# Reshaping a minibinder for the methyltransferase RsmE

The starting design was a 93-residue minibinder, modelled against the target with two helices and a loop between them. The target was ribosomal RNA small subunit methyltransferase E (RsmE) from Corynebacterium.

Target sequence: MSLPVFFASAPLSQVGEATELTGPEARHAVTVKRIGLGERIQLIDGAGRWAEIEVTETVGKDHLTGVVLNAGECERPEPYVIVVQALPKAERSELAVDLATQAGADEIIPWQAARCIAKWQGAKRSKGVQKWQSAAAAAAKQSRRVTVPEVWEPVSTAQLAQLIDGHTAVVLHEEASQPLAQLAPEFSGTVFLIVGPEGGIGDDEVALLRSAGAQPVVLGPQVLRTASAAMVALSVIGAATSRWGG

Starting binder: MSRPLSPAARRRLRYLERRFKPDAYEAILELIEEYGFNPDYSPDDDDPSALAFMKLRVALGRLSRDLSPAEARRFIRRFEREQGREPGDWRRR

A model of the two together, with the target as the first chain:
Amino acid sequence: MSLPVFFASAPLSQVGEATELTGPEARHAVTVKRIGLGERIQLIDGAGRWAEIEVTETVGKDHLTGVVLNAGECERPEPYVIVVQALPKAERSELAVDLATQAGADEIIPWQAARCIAKWQGAKRSKGVQKWQSAAAAAAKQSRRVTVPEVWEPVSTAQLAQLIDGHTAVVLHEEASQPLAQLAPEFSGTVFLIVGPEGGIGDDEVALLRSAGAQPVVLGPQVLRTASAAMVALSVIGAATSRWGG
Amino acid sequence: MSRPLSPAARRRLRYLERRFKPDAYEAILELIEEYGFNPDYSPDDDDPSALAFMKLRVALGRLSRDLSPAEARRFIRRFEREQGREPGDWRRR
């Protein structure tokens, strides 16, 4: 049974110990979510460690204390799926991260593909990564995950090709004939799930990624927007593997 | 006398810091600096040391969270050798 999730202010305490939540996260718990005495919440470190606490006191608008009832650490998922997301149009950018996070993305790599409309250069790069990381954190808490996907700095197509060499990689491509669902049961270890921009992946880029070992795959007969594609692909992988108990 | 990390490099290293115990993380950081792995990468940059860091980070992510400093040192030294390069090969020269 999942509990409301908040990011811990300090290293997680052990079972039986008192602990506290302070600052903006405590304000969200106490004032926005109105968490009160006797309620249970889950504190997380974002890296897989969690503590279930029972609230024993709230102080003002932005401080609570509690006692740790249970604690643990989640196992690394198998397969471990790194979503490589070509930068969507600005209005859809954080939505892609939100949806991928809800569907279980383990890490997210922004990809500056050739046909991206959005271009992250200079100060926009740092701001884009920050916005994506914030979106991943919010989506992880909303979906009650104990892990927050790490959002990388963006990569070029050349860097991506070098990075995936030696790993399982699939690239979603509308002209591919190989269904992802047929490959997914064989996935193990680290899997790179590559999602192109709205304008598609250029022929030179496809050739480069294929030479590095990526397999072009298709999801279904409908064309999906780039912001939705990762979520659908993650669901296929989840259903086909042990990620979703499958 | 270490050089200040950019905000971007600090973010990239925080994942490793959270994943491993402090003494193992310090060993990893020392070797990243020693071998010239560059955590401050971007798509505008074809720096081989940035690519090496990206590959190292994927590989480190597969290791036990209980990694000891000695194990971290052995792993990174092996990783560097398997890249077919001299120590510090990722630096420009």

The binder's first helix pointed Arg11 and Arg12 at the target's Glu153, and its loop reached the target's Arg125 through Pro43 and Asp44. Its third helix laid Met54, Arg57 and Val58 against the target's Trp152, and Leu51 and Lys55 against Gln162.

Every structure here was computed, and every verdict on binding comes from a prediction, not a measurement. A script chose the mutations, and each variant was built on and compared with the best design so far, called the reference.

## 1. Gly61→Tyr

Gly61, in the binder's third helix, made a backbone hydrogen bond with the target's Arg76. Compared with the reference, Gly61→Tyr was predicted to bind far more weakly.

The variant had no reliable placement on the target. Glycine lets a helix approach a surface closely, and a large aromatic ring may not have fitted there.

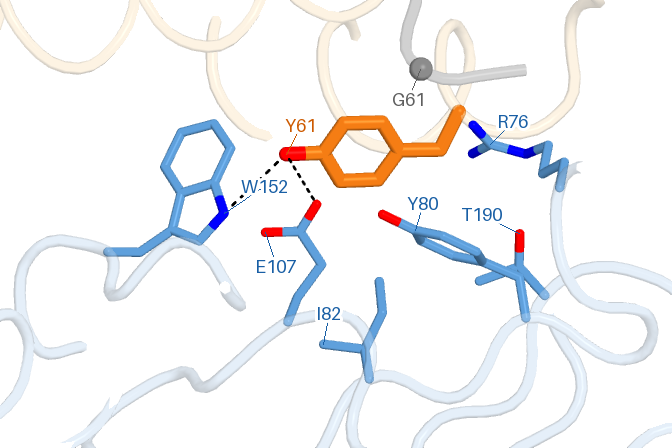
Gly61→Tyr near the target's Arg76, Tyr80 and Thr190, with the old side chain gray, the new one orange and target residues blue. Dashes in these pictures mark polar contacts in a single prediction; the text goes by what most predictions agree on, which may be fewer bonds.

## 2. Ser42→Trp

Ser42, in the binder's loop, had a backbone hydrogen bond with the target's Gln159. Put simply, Ser42→Trp made the binder stick far less tightly in the prediction.

No dependable binding geometry emerged. A backbone bond needs no particular side chain, but tryptophan's bulk could have pushed the loop out of position.

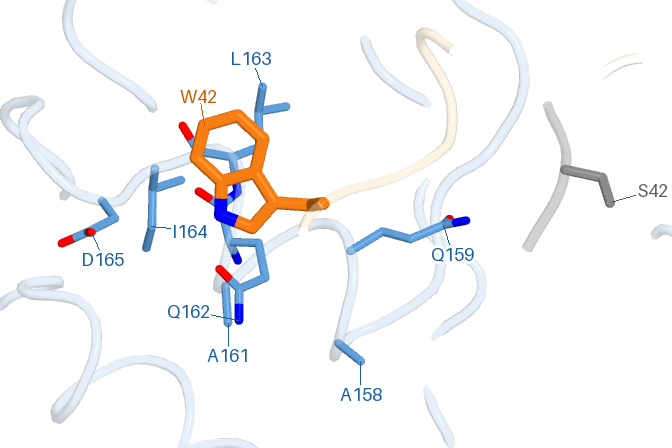
Ser42→Trp laid onto the earlier design's pose, near the target's Gln159, Gln162 and Leu163.

## 3. Leu51→Asn

The binder's Leu51, in the third helix, rested against Gln162 in a target helix. The change to asparagine left the predicted hold on the target much looser.

Where this variant would sit was uncertain. Asparagine is shorter, more polar and less suited to helices than leucine, so both packing and helix stability may have suffered.

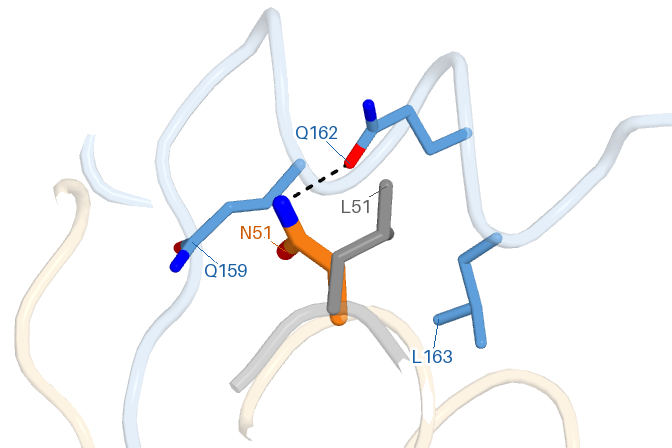
Leu51→Asn beside the target's Gln159, Gln162 and Leu163.

## 4. Asp44→Ser/Val58→Ser

The binder's Asp44 formed a salt bridge from the loop to the target's Arg125, while its Val58 nestled against Trp152 and Phe192. Against the reference, the double serine variant was far weaker in predicted binding.

It found no convincing position on the target. Serine supplies neither a negative charge for arginine nor a greasy surface for aromatic rings, so either mutation, or both, could have been responsible.

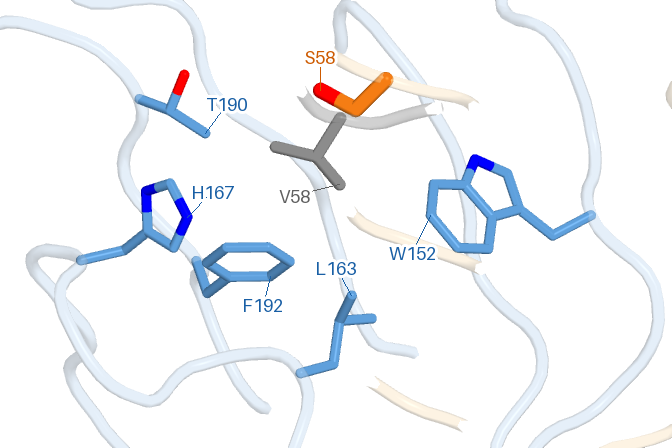
Val58→Ser laid onto the earlier design's pose, near the target's Trp152, Leu163 and Phe192.

## 5. Arg19→Lys/Met54→Lys

Arg19, in the binder's first helix, lay near the similarly charged Arg76 of the target. The binder's Met54 leaned on Trp152 and Gln159. Applied to the reference, these two lysines were predicted to strongly disfavor binding.

The modelled complex was too uncertain to yield contacts. Lys19 kept the existing charge, whereas Lys54 brought a new one to a largely nonpolar spot. That makes position 54 the likelier culprit, though neither mutation was tested alone.

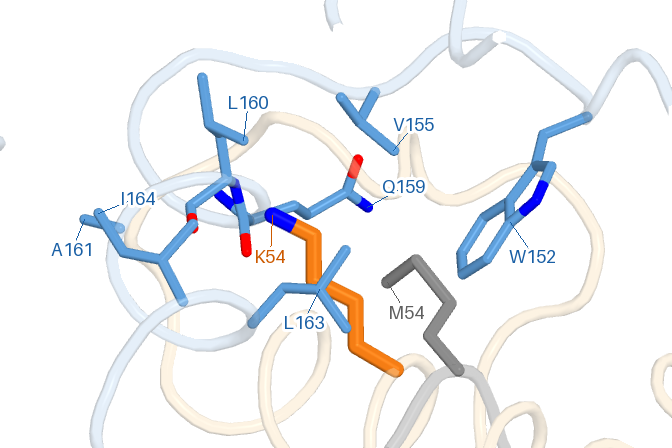
Met54→Lys laid onto the earlier design's pose, near the target's Trp152, Val155 and Leu163.

## 6. Met54→Val

This variant changed only the binder's Met54, the neighbor of the target's Trp152 and Gln159. With valine there, it was expected to bind far more weakly than the reference.

Its placement was unreliable, even though valine is hydrophobic. Valine branches right beside the backbone and may have fitted this helical site less well than the long, flexible methionine.

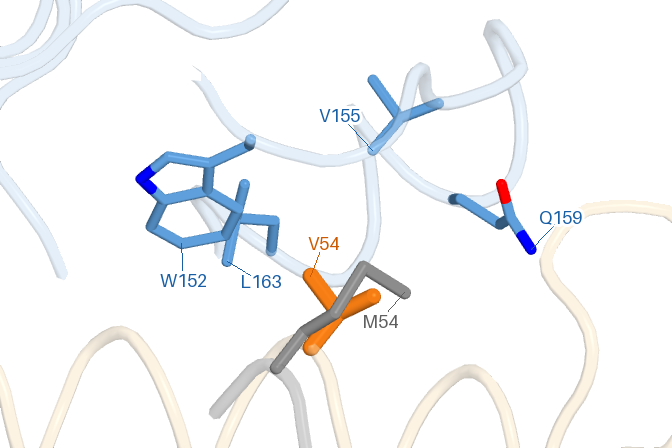
Met54→Val beside the target's Trp152, Val155, Gln159 and Leu163.

## 7. Arg12→Asp

From the first helix, the binder's Arg12 lay against Glu153 in a target loop and formed a salt bridge with it. In short, Arg12→Asp made the modelled binder cling far less tightly.

No trustworthy arrangement of the two proteins was found. Reversing the charge probably turned attraction to the glutamate into repulsion. Seven variants in, the starting design was still the reference.

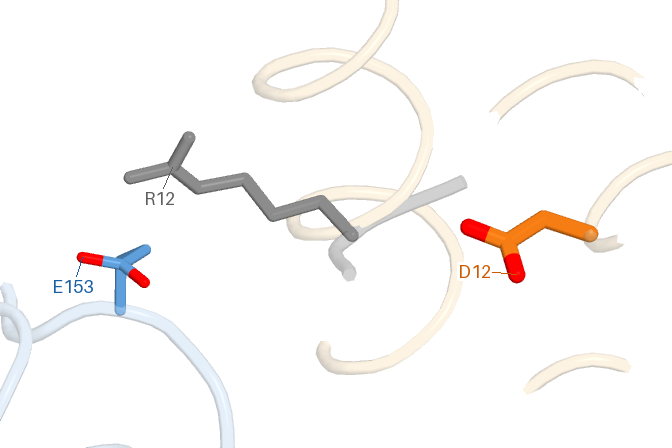
Arg12→Asp laid onto the earlier design's pose, near the target's Glu153.

## 8. Pro43→Leu

Pro43, in the binder's loop, touched the target's Arg125, Pro154 and Val155. Changing it to leucine made the predicted hold tighter, and this variant became the reference.

Leu43 packed against Arg125 and Glu153 and made a backbone hydrogen bond with Arg125. Elsewhere, the binder's Met54 gained contact with Val155, its Ala8 and Tyr41 left Glu153, and its Asp45 lost a backbone hydrogen bond with Gln159. Removing proline's rigid ring may have let the loop settle into a fit that outweighed those losses.

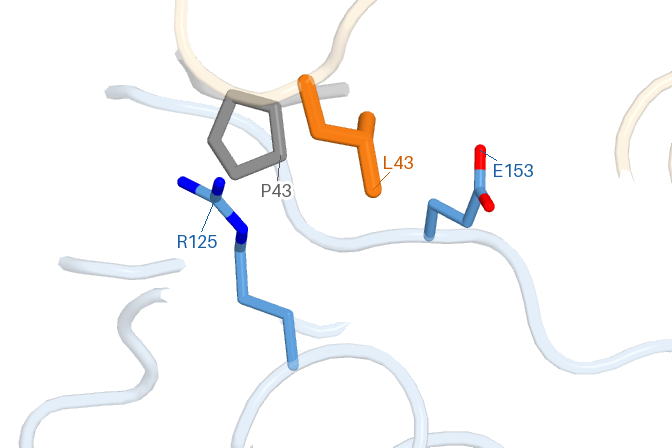
Pro43→Leu beside the target's Arg125 and Glu153, with the old binder laid onto the new pose.

## 9. Asp44→Pro/Lys55→Met

The binder's Asp44 still paired with the target's Arg125, and its Lys55 lay along Gln162 from the third helix. Next to the Leu43 reference, Asp44→Pro/Lys55→Met was far weaker in computed binding.

The variant could not be placed with confidence. Proline removed the acid and constrained the loop, while methionine kept lysine's reach without its charged tip. Their effects could not be separated.

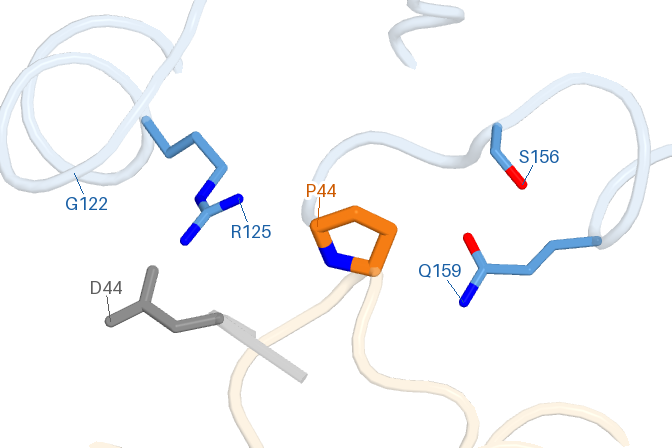
Asp44→Pro laid onto the earlier design's pose, near the target's Arg125, Ser156 and Gln159.

## 10. Met54→Gly/Val58→Leu

These binder residues sat one helical turn apart, Met54 against the target's Trp152 and Val155, and Val58 against Trp152 and Phe192. Applied together, the mutations were roughly neutral for predicted binding, and the reference stayed.

Gly54 only grazed Trp152, while Leu58 contacted Trp152 and Ile82. The binder's Leu51 gained contacts with Gln159 and Leu163, and its Lys55 also reached Leu163. The larger leucine and this repacking may have compensated for the missing methionine. Position 54 could apparently be emptied in this setting, although valine had fared badly there in the starting design.

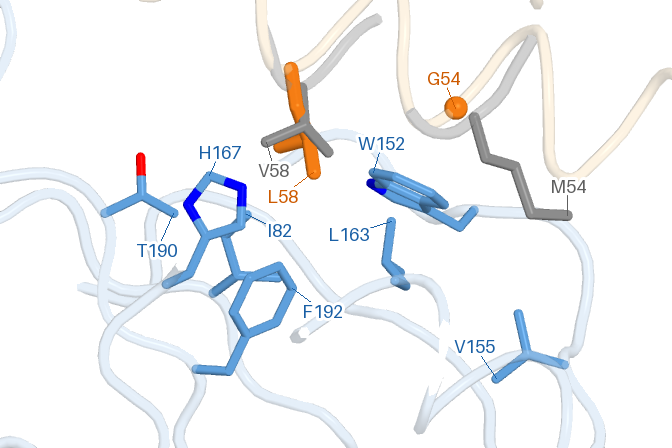
Met54→Gly/Val58→Leu near the target's Ile82, Trp152, Val155 and Leu163.

## 11. Arg18→Met

In the reference, Arg18 of the binder's first helix hydrogen-bonded to the backbone of the target's Asp45. The Arg18→Met variant was predicted to bind more weakly.

Met18 rested on the target's Ala47 instead. Methionine cannot donate a side-chain hydrogen bond, and the nonpolar contact seemingly did not make up the difference.

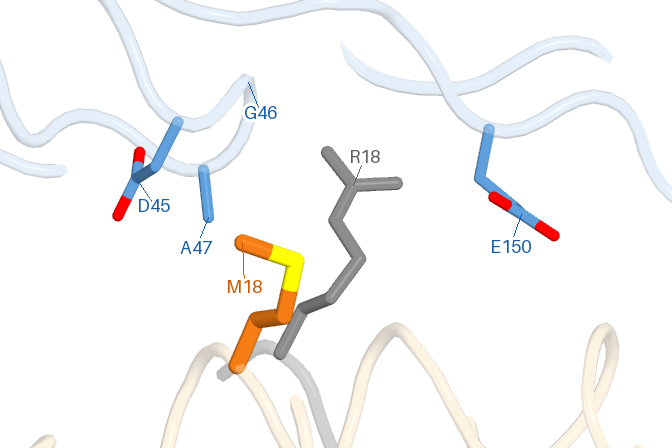
Arg18→Met beside the target's Asp45, Gly46 and Ala47.

## 12. Leu43→Tyr/Lys55→Asn

The binder's Leu43 touched the target's Arg125 and Glu153, with a backbone hydrogen bond to the arginine, and its Lys55 lay against Gln162. Simply put, Leu43→Tyr/Lys55→Asn was predicted to make the binder stick far less tightly.

Its position on the target was unresolved. One mutation added bulk to the loop and the other shortened a helix side chain, and this variant alone could not say which mattered.

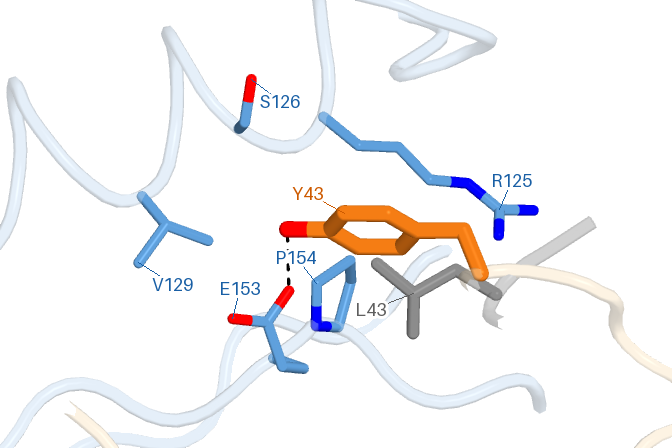
Leu43→Tyr near the target's Arg125, Glu153 and Pro154.

## 13. Leu43→Tyr

Here the binder's Leu43, next to the target's Arg125 and Glu153, became tyrosine while Lys55 remained. The predicted hold was neither clearly tighter nor looser, so leucine was kept.

Tyr43 lay against Arg125, Glu153 and Pro154 and hydrogen-bonded to Glu153, perhaps offsetting the lost backbone bond with Arg125. This implicated Lys55→Asn in the previous result, at least alongside Tyr43. Asparagine may have been too short to lie along the target's Gln162.

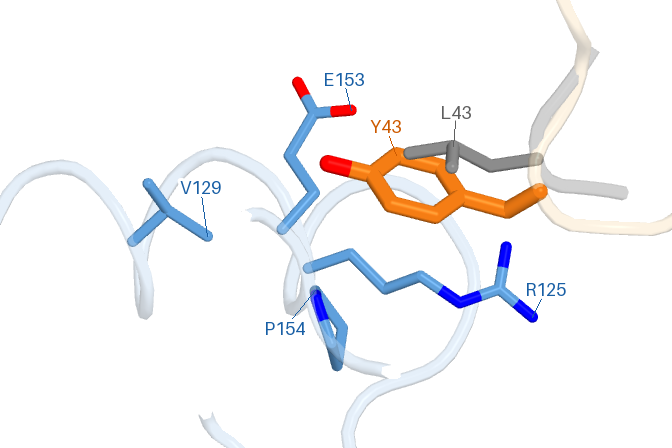
Leu43→Tyr beside the target's Arg125, Val129, Glu153 and Pro154.

## 14. Arg11→Leu/Asp44→Glu

By now the binder's Arg11 only brushed the target's Glu153, while its Asp44 kept the salt bridge with Arg125. Against the reference, Arg11→Leu/Asp44→Glu came out weaker in predicted binding.

Neither new residue kept a consistent contact with the target, and the binder's Arg18 lost its hydrogen bond to the backbone of the target's Asp45. Glutamate preserved the charge but not the salt bridge, suggesting that length mattered, although Leu11 may have contributed.

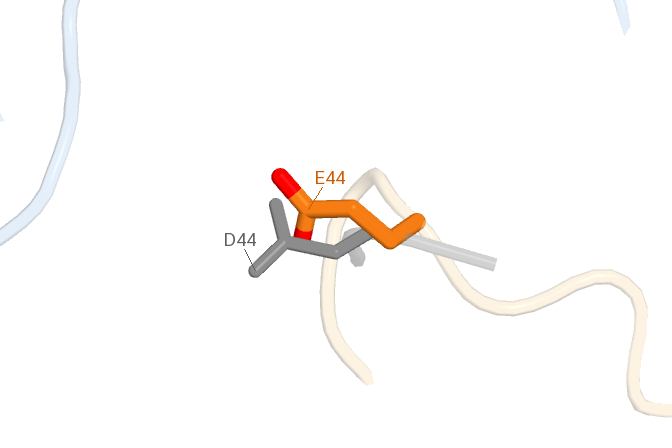
Asp44→Glu with the old binder laid onto the new pose and no target residue close enough to be drawn.

## 15. Lys55→Glu/Val58→Phe

In the third helix, the binder's Lys55 met the target's Gln162, and its Val58 met Trp152 and Phe192. Introduced into the reference, this pair of mutations strongly disfavored binding in the prediction.

Glu55 made only glancing contact with Leu163, and Phe58 touched Ile82 in place of the two aromatic residues. The ring may have been too large for the site, or the charge reversal at 55 may have been costly.

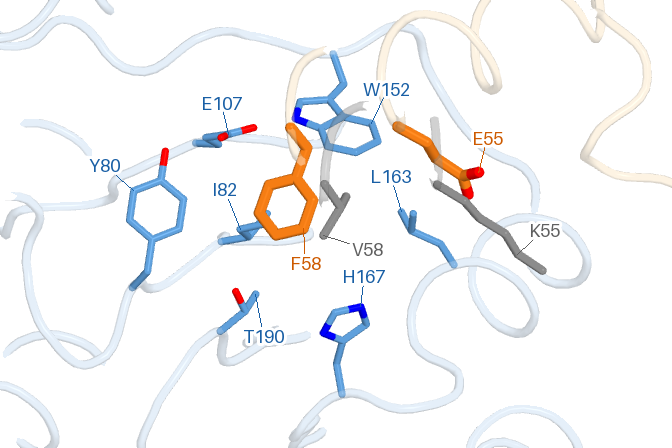
Lys55→Glu/Val58→Phe near the target's Ile82, Trp152 and Leu163.

## 16. Gly61→Thr/Arg62→Gln

The binder's Gly61 had its backbone hydrogen bond with the target's Arg76, and its Arg62 skimmed Arg76, His167, Gly189 and Thr190. Compared with the reference, Gly61→Thr/Arg62→Gln was predicted to bind far more tightly, and it took over as the reference.

Thr61 kept the backbone bond, packed against Tyr80 and hydrogen-bonded to Thr190, the latter two both in target strands. Gln62 made only faint contacts. The binder's Tyr15 gained packing and a hydrogen bond with Glu107, and its Met54 reached Leu163.

Threonine may have filled a space too small for tyrosine, while glutamine removed a positive charge near Arg76. Neither was tested alone, so the gain belongs to the pair.

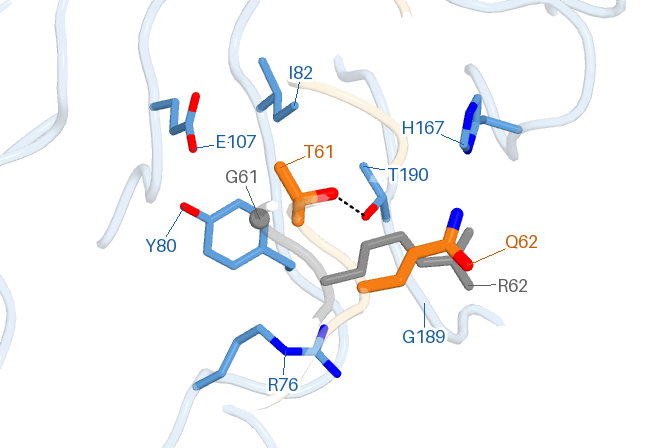
Gly61→Thr/Arg62→Gln near the target's Arg76, Tyr80, His167 and Thr190.

## What this target wants

The best design overall carried Pro43→Leu/Gly61→Thr/Arg62→Gln. It was predicted to bind far more tightly than the starting design, with a confidently modelled interface.

Final binder: MSRPLSPAARRRLRYLERRFKPDAYEAILELIEEYGFNPDYSLDDDDPSALAFMKLRVALTQLSRDLSPAEARRFIRRFEREQGREPGDWRRR

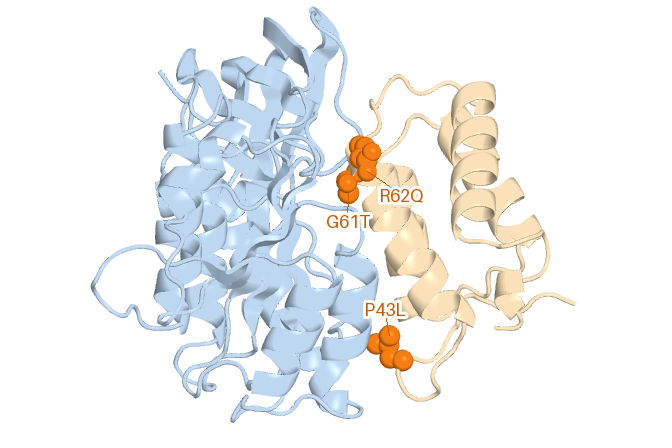
The final complex, with the target pale blue, the binder pale orange and side chains that differ from the start shown as orange spheres.

The predictions favor a nonpolar center on the binder's third helix: Met54 and Val58 against the target's Trp152 and Leu163, with Leu51 and a long Lys55 along Gln162. Gly54 with Leu58 was tolerated. Near the target's Arg76, Tyr80 and Thr190, they favor a small, polar Thr61 paired with a neutral Gln62.

Around that center, the predictions favor complementary charges, with the binder's Arg12 facing Glu153 and its Asp44 facing Arg125. They also prefer leucine or tyrosine to proline at 43, and arginine to methionine at 18. In the final model, the binder's Tyr15 bonded to Glu107 and its Arg65 to Glu73, though neither position was varied.

They argue against large aromatics at binder positions 42 and 61, an acid at 12, asparagine at 51 or 55, and valine at 54. Replacing Asp44, or placing lysine at 54 or serine or phenylalanine at 58, also looked unfavorable, but that evidence came only from double mutants.